Our target is a glutaredoxin-like domain from Actinopolyspora. The site in question spans a helix, neighbouring strands and nearby loops, and it offers a binder several aspartates, an accessible arginine and a stretch of open backbone.

Here is the target sequence: MSETATHEVTLLVRRDCPACDTAAAEIDGVCSEMGVSWSTSDVDADAELRAEYGDRVPVILVDGVEHGFWKVEPQRLRAALAR

And here is the nanobody we started from: QVQLQESGGGLVQAGGSLRLSCAASGNLSDLLLVGWYRQAPGKERELVASIILYRVTRYADSVKGRFTISRDNAKNTVYLQMNSLKPEDTAVYYCAAIPRGYFVPSNTREEDFDYWGQGTQVTVSS

In silico complex, binder last:
């Protein structure tokens, strides 16, 4: 078990987004395994989020920094959260 | 803006099954998370199951493998299938929801839920 409680994962999502649901499931699996908190942000609830990220939802942020988009790569995410 | 109405409760013998429904008066797709709480007499209300977005599900340890939460946006309804019921499952069951928003943590507390149904009684006899 990893002891990585200092990291946070944010998934940027949009309404009616099947890819977002798939990404959320992958993130939930990795975060539960590693004891890491995660959250969602709806890009359409904020004009700056929509402008920055709206054309590539879902977006994965680790500690506020873009880690990836569209698909979660579980081993790559685990590596980022282990540090 | 969203109203939640539970149905499907009742009296059932131990080992039996029930399916609870939570019908939303608004658009279910406006809700990020829907959960089922229960409150037994003399106990605090507890989160039993939740569904985040459309398919990310979580369960209390006491119900894992017996209860299944699902979401049908076309019918604007969330379900709780309860199998292998025990007398300890006797409680009032409440549907509750969190709307989509700018920042919504996946780990929820009772205080985070904006919308609540009136509850439906489930009684499991021995």
């Amino acid at each position: 078990m990893s002891e990585t409680a200092t990291h946070e994962v944010t998934l940027l999502v949009r309404r009616d987004c099947p890819a977002c649901d798939t990404a959320a499931a992958e993130i939930d699996g990795v975060c539960s395994e590693m004891g890491v908190s995660w959250s969602t942000s709806d890009v359409d609830a904020d004009a700056e989020l929509r402008a920055e990220y709206g054309d590539r939802v879902p977006v994965i942020l680790v500690d506020g920094v873009e880690h990836g988009f569209w698909k979660v790569e579980p081993q790559r995410l685990r590596a980022a959260l282990a540090r | 803006q969203v109203q939640l109405q539970e149905s499907g409760g009742g009296l059932v013998q131990a080992g039996g099954s029930l399916r609870l429904s939570c019908a939303a008066s608004g658009n279910l797709s406006d809700l990020l998370l829907v959960g089922w709480y229960r409150q037994a007499p003399g106990k605090e209300r507890e989160l039993v199951a939740s569904i985040i977005l459309y398919r990310v599900t979580r369960y209390a340890d006491s119900v894992k493998g017996r209860f299944t939460i699902s979401r049908d946006n076309a019918k604007n309804t969330v379900y709780l299938q309860m199998n292998s019921l025990k007398p300890e499952d006797t409680a009032v069951y409440y549907c509750a929801a969190i709307p989509r928003g700018y920042f919504v943590p996946s780990n929820t507390r009772e205080e985070d839920f904006d919308y609540w149904g009136q509850g439906t009684q489930v009684t499991v006899s021995s």

Numbering runs sequentially along each chain and follows no antibody scheme. Every structure and every change in binding here was computed, and none was measured.

At the outset, the binder's CDR2 lay against the target helix from Asp21 to Asp28, CDR1 reached target Arg15, and CDR3 followed the target strand from Trp38 to Asp42. Each variant was made from the running best and compared with it.

Adding G101M+P105K to the binder was predicted to make binding far weaker. Binder Gly101 had shared a backbone hydrogen bond with target Asp42, while Pro105 only grazed target Trp38 and Ser39. The variant could not be placed reliably, so we cannot say which longer side chain was responsible.

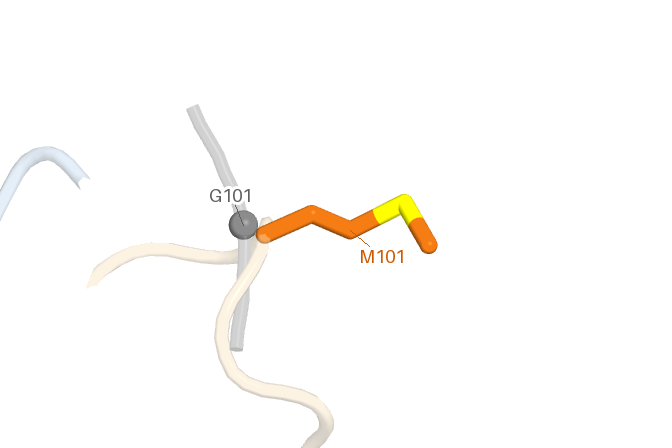
G101M is laid onto the earlier pose, with no target residue near enough to draw; throughout the close-ups, old side chains are gray, new ones orange and target residues blue. Each close-up shows one of several predicted models, with close polar atoms joined by dashes; some don't hold up in repeat predictions, and the text doesn't count them.

With P105E, the binder's modelled hold on the target loosened greatly. Like the proline, the glutamate hardly met the target, but binder Gly101 and Tyr102 lost their hydrogen bonds to target Asp42 and Ser41. Proline restricts the backbone, so it may have been holding the loop in shape.

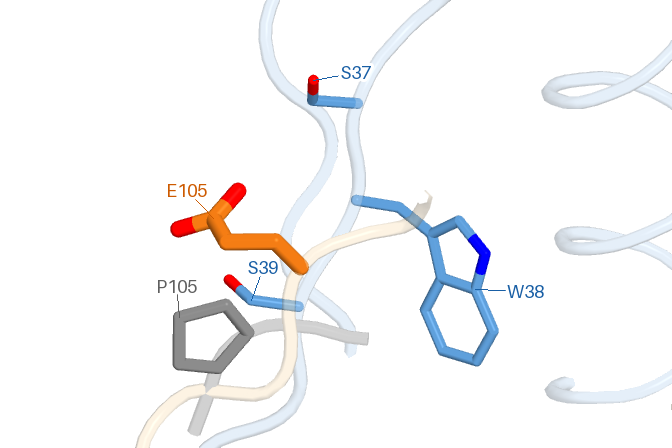
P105E is shown with target Ser37, Trp38 and Ser39.

Engineered into the running best, F103W+V104H sharply loosened predicted binding. Binder Phe103 had rested on target Ser39, and Val104 had paired its backbone with target Thr40. Larger side chains might have disturbed that pairing, but no trustworthy pose emerged to show it.

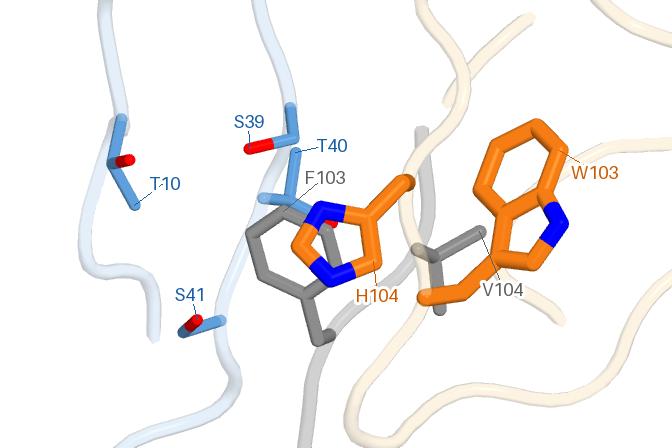
F103W+V104H is laid onto the earlier pose, beside target Thr10, Ser39, Thr40 and Ser41.

Adding R55H was expected to make binding much weaker. The histidine kept the arginine's contacts with target Asp21 and even added a hydrogen bond. Over in CDR3, however, binder Gly101 and Tyr102 lost contacts with target Ser41, Asp42 and Asp46. The local chemistry does not explain that distant change.

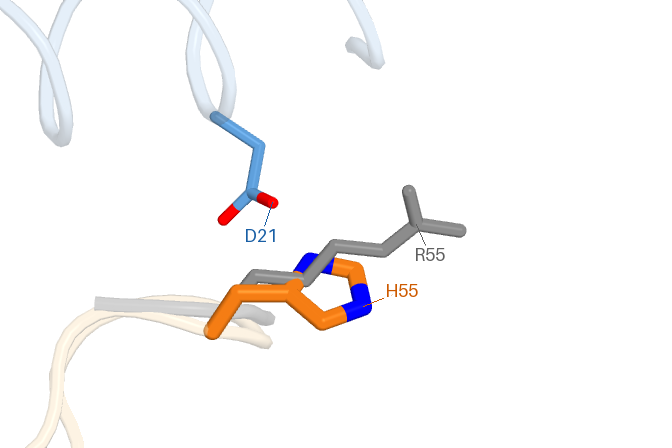
R55H appears next to target Asp21.

With Y102H+V104L, the computed hold became far looser. Binder Tyr102 had touched target Ser41, Asp46 and Leu49, whereas the histidine merely brushed target Trp38 and Ser39. The pose shifted: binder residue 104 moved its backbone pairing from target Thr40 to Trp38, and Gly101 moved from target Asp42 to Thr40. The loop had apparently slid into a less favorable register.

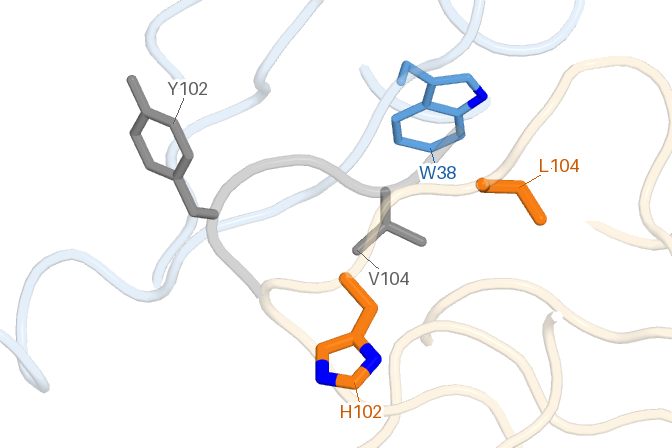
Y102H+V104L is shown near target Trp38, with the old binder laid onto the new pose.

Built into the running best, R100L tightened predicted binding and was carried forward. Binder Arg100 had made a salt bridge with target Asp42, but it also sat close to the positive target Arg15. Leucine lay against both, and relief from charge repulsion plausibly outweighed the lost bridge. The loop adjusted too, with binder Gly101 and Phe103 bonding to target Thr40 as the bonds to target Ser41 and Asp42 gave way.

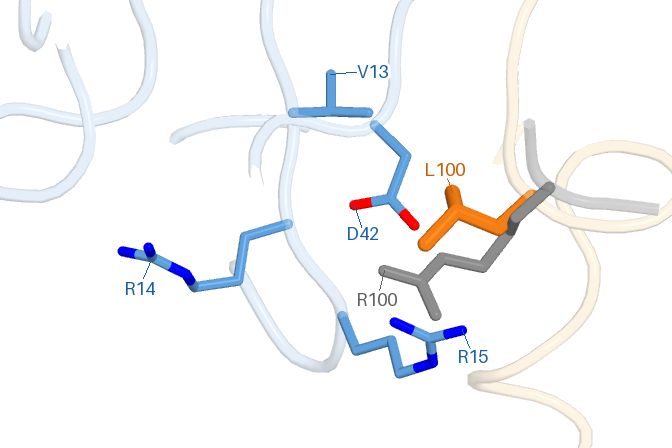
R100L is shown among target Val13, Arg14, Arg15 and Asp42.

Adding G101H to this new running best was predicted to weaken binding. The glycine's backbone hydrogen bond to target Thr40 disappeared, as did one from binder Phe103, and the histidine made scarcely any contact in return. In this arrangement, the loop seemed to accommodate the ring poorly.

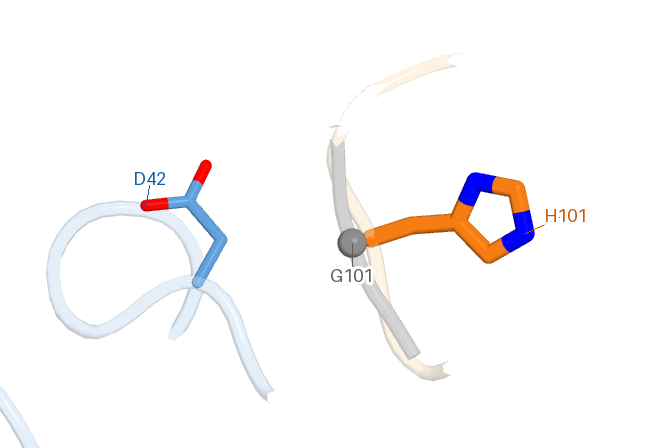
G101H appears beside target Asp42.

With Y54R, the modelled hold tightened, and the mutation was kept. Arginine preserved the tyrosine's packing and backbone hydrogen bond with target Asp21 and added a salt bridge to it. Binder Arg55 gave up its own bonds to that aspartate, while binder Leu53 gained contact with target Cys20. A positive charge suits this acidic patch, though the benefit could also have come from removing the tyrosine ring.

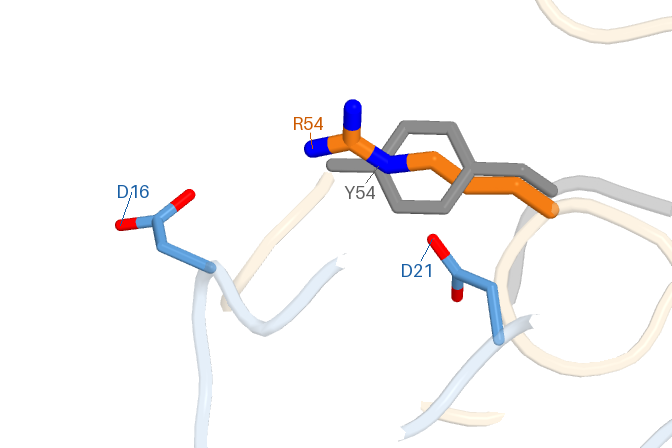
Y54R is shown with target Asp16 and Asp21.

Engineered into the running best, L100F+Y102I strengthened predicted binding, and both mutations stayed. Phenylalanine covered target Val13 and Arg14 as well as Arg15 and Asp42. Where the tyrosine had leaned on target Ser39, isoleucine nestled against target Ala45 and Asp46 and bonded through its backbone to Ser41. Binder Gly101 again paired with target Asp42. Broader packing probably helped, but neither mutation can take the credit alone.

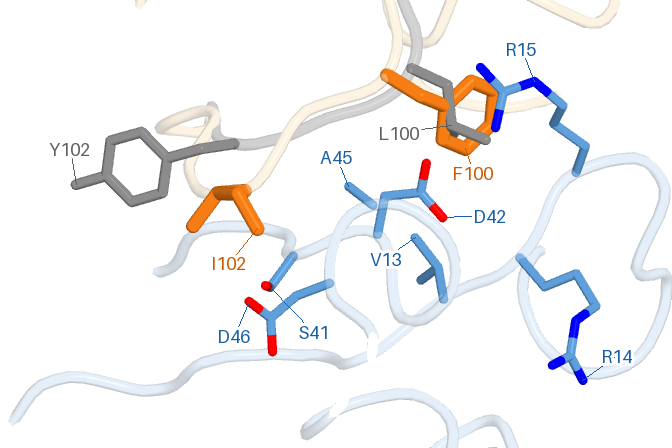
L100F+Y102I is surrounded by target Val13, Arg14, Arg15, Ser41, Asp42, Ala45 and Asp46.

Adding R54S was expected to leave binding about the same. Binder Arg54 by now formed salt bridges with target Asp16 and Asp21, and serine retained only the backbone hydrogen bond to Asp21. So those bridges may have been worth little, as often happens when water competes for the charges. The running best kept its arginine.

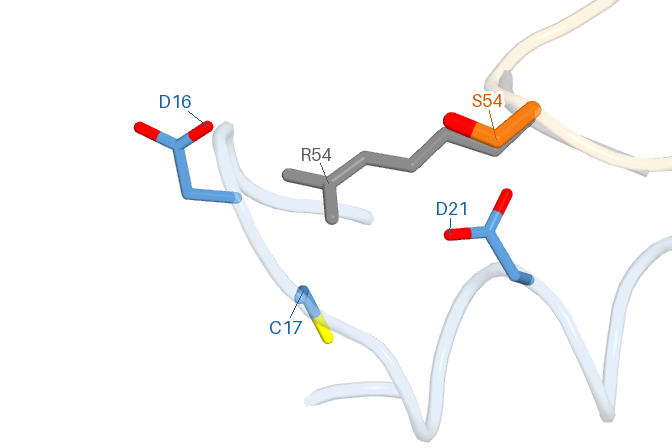
R54S is shown with target Asp16, Cys17 and Asp21.

With L53Q+F100N, the predicted hold loosened drastically. Binder Leu53 had lain against target Cys20 and Asp21, and Phe100 had covered the patch around target Arg15. Polar amides presumably replaced that hydrophobic packing poorly, although this variant had no dependable pose to inspect.

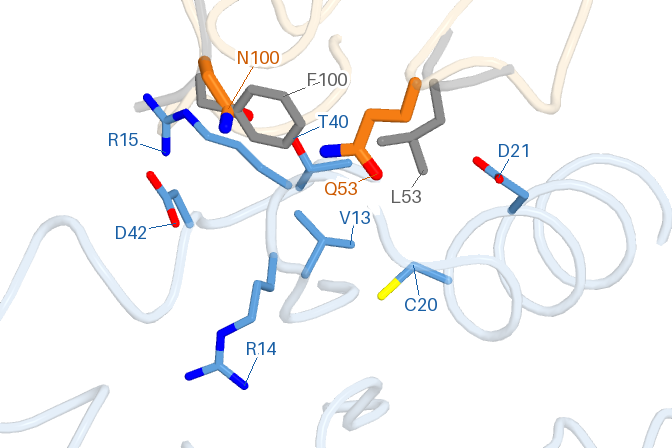
L53Q+F100N is laid onto the earlier pose, with target Val13, Arg14, Arg15, Cys20, Asp21, Thr40 and Asp42.

Introduced into the running best, G101A roughly preserved computed binding and was not adopted. Alanine kept the backbone hydrogen bond with target Asp42, which suggested that there was room for a methyl group.

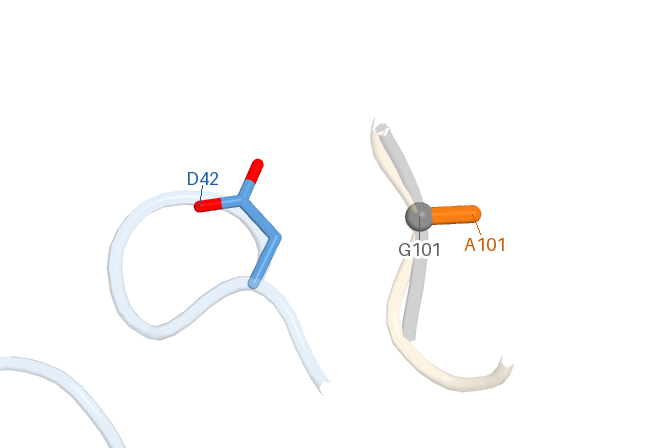
G101A appears next to target Asp42.

Adding G101L was predicted to make little difference, and glycine stayed. The same bond to target Asp42 survived, and the larger side chain found no new contact. Histidine had been tested when this residue bonded to target Thr40, so tolerance here may depend on both side-chain shape and loop arrangement.

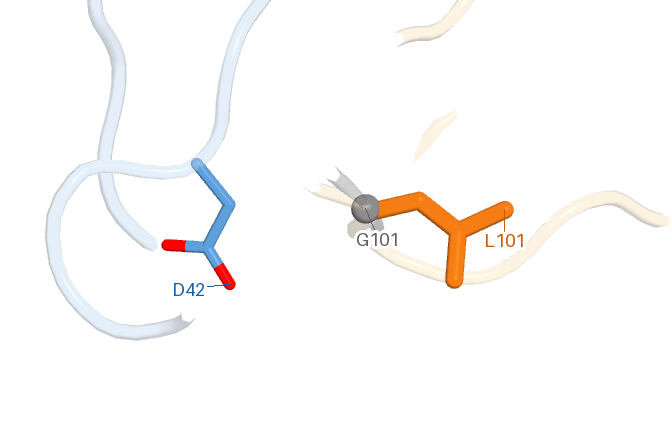
G101L is shown beside target Asp42.

With R54I+V104F, the modelled hold loosened. Isoleucine still touched target Asp21 but lost the salt bridges and the backbone hydrogen bond, and binder Leu53 left target Cys20. Binder Phe104 maintained the pairing with target Thr40. Since serine had kept the backbone bond at position 54, its loss is a reasonable suspect, but the phenylalanine may have contributed.

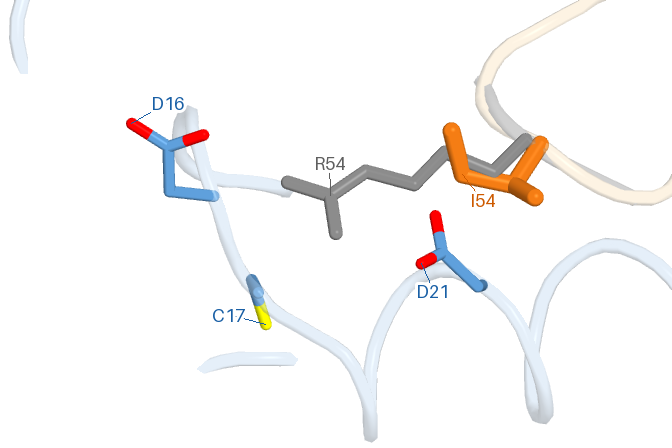
R54I is shown with target Asp16, Cys17 and Asp21.

Engineered into the running best, F100Q+F103Y weakened predicted binding. Of the patch that binder Phe100 had covered, glutamine reached only target Arg15. Binder Tyr103 added a hydrogen bond to target Ser39, but Leu53 came away from the target helix. The lost packing seemingly outweighed the new bond.

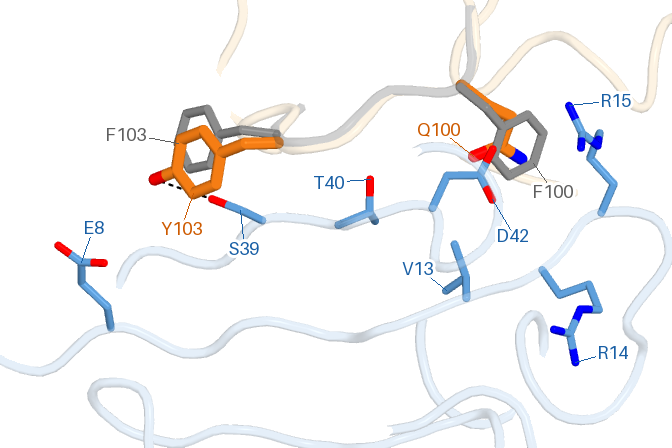
F100Q+F103Y appears with target Glu8, Val13, Arg14, Arg15, Ser39, Thr40 and Asp42.

Adding I52L left expected binding essentially unchanged, so isoleucine remained. Both side chains rested on target Trp38, whose ring apparently accepted either branching pattern in a hydrophobic partner of this size.

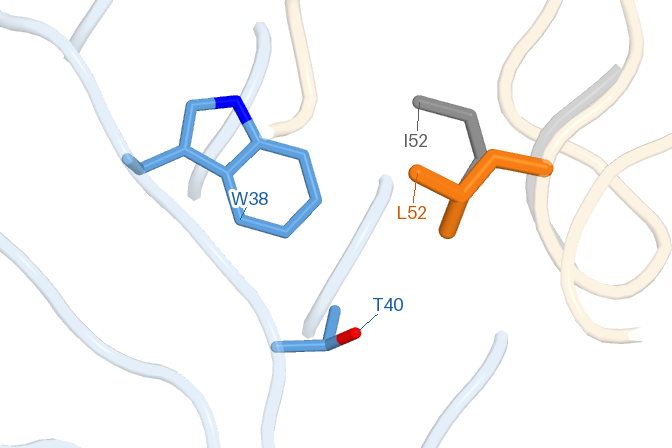
I52L is shown near target Trp38 and Thr40.

With S106N, the computed hold slackened. Asparagine kept the serine's bonds to the backbone of target Trp38 but lost the hydrogen bond to its side chain, and binder Leu53 lost touch with target Cys20. The short hydroxyl probably fitted that geometry better than a longer amide.

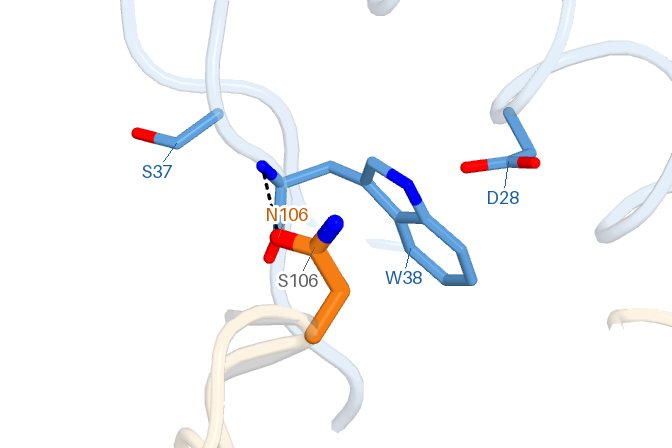
S106N appears with target Asp28, Ser37 and Trp38.

Built into the running best, F100V+G101V greatly loosened predicted binding, and no reliable pose was found. Valine is too short to be likely to match the ring's reach across target Val13 to Arg15. Adjacent beta-branched residues might also have strained the backbone pairing with target Asp42, but we cannot separate these possibilities.

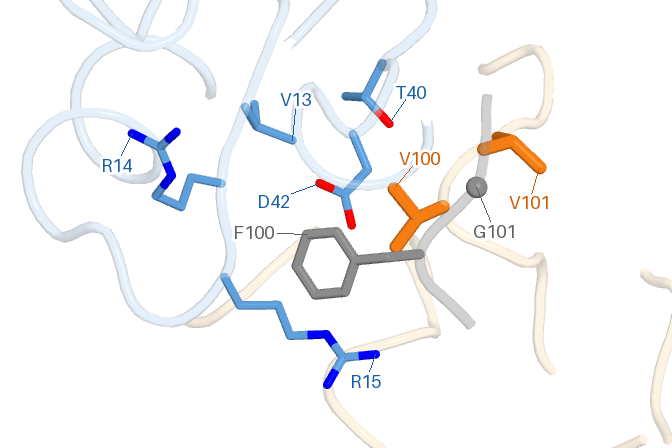
F100V+G101V is laid onto the earlier pose, beside target Val13, Arg14, Arg15, Thr40 and Asp42.

The best design overall therefore carried Y54R+R100F+Y102I, having reached phenylalanine by way of leucine. It was predicted to bind far better than the starting nanobody, and its interface was modelled with confidence.

Here is its sequence: QVQLQESGGGLVQAGGSLRLSCAASGNLSDLLLVGWYRQAPGKERELVASIILRRVTRYADSVKGRFTISRDNAKNTVYLQMNSLKPEDTAVYYCAAIPFGIFVPSNTREEDFDYWGQGTQVTVSS

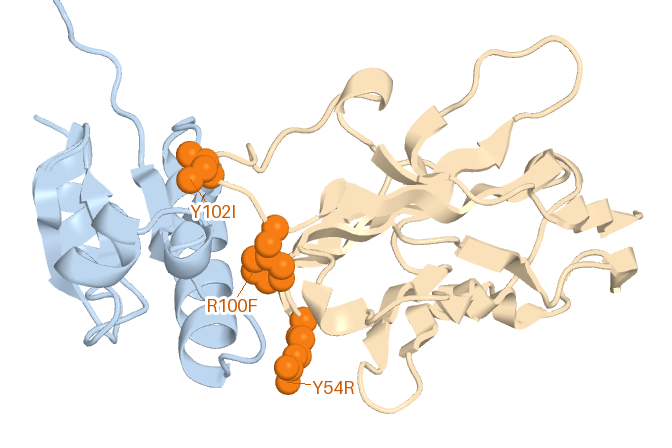
The whole final complex has the target in pale blue, the binder in pale orange, and the side chains that differ from the start as orange spheres.

So what does this target want? The predictions favor a CDR3 whose backbone follows the target strand, with binder positions 101, 102, 104 and 106 bonding to target Asp42, Ser41, Thr40 and Trp38, respectively. They favor an uncharged, hydrophobic side chain at binder position 100, best of all phenylalanine together with isoleucine at 102, and they favor keeping Pro105 and Ser106. In that setting, position 101 can be glycine, alanine or leucine.

In CDR2, the favored design has isoleucine or leucine at 52 against target Trp38, Leu53 and Val56 on the target helix, and arginine or serine at 54 with its backbone bonded to target Asp21. Binder Arg55 is preferred over histidine. Salt bridges from binder Asp30 to target Arg15 and from binder Arg58 to target Asp28 complete the interface, though neither was tested.

The predictions argue against a positive charge beside target Arg15, against combinations that shrink position 100 or make it polar, and against changes that slide CDR3 along the strand.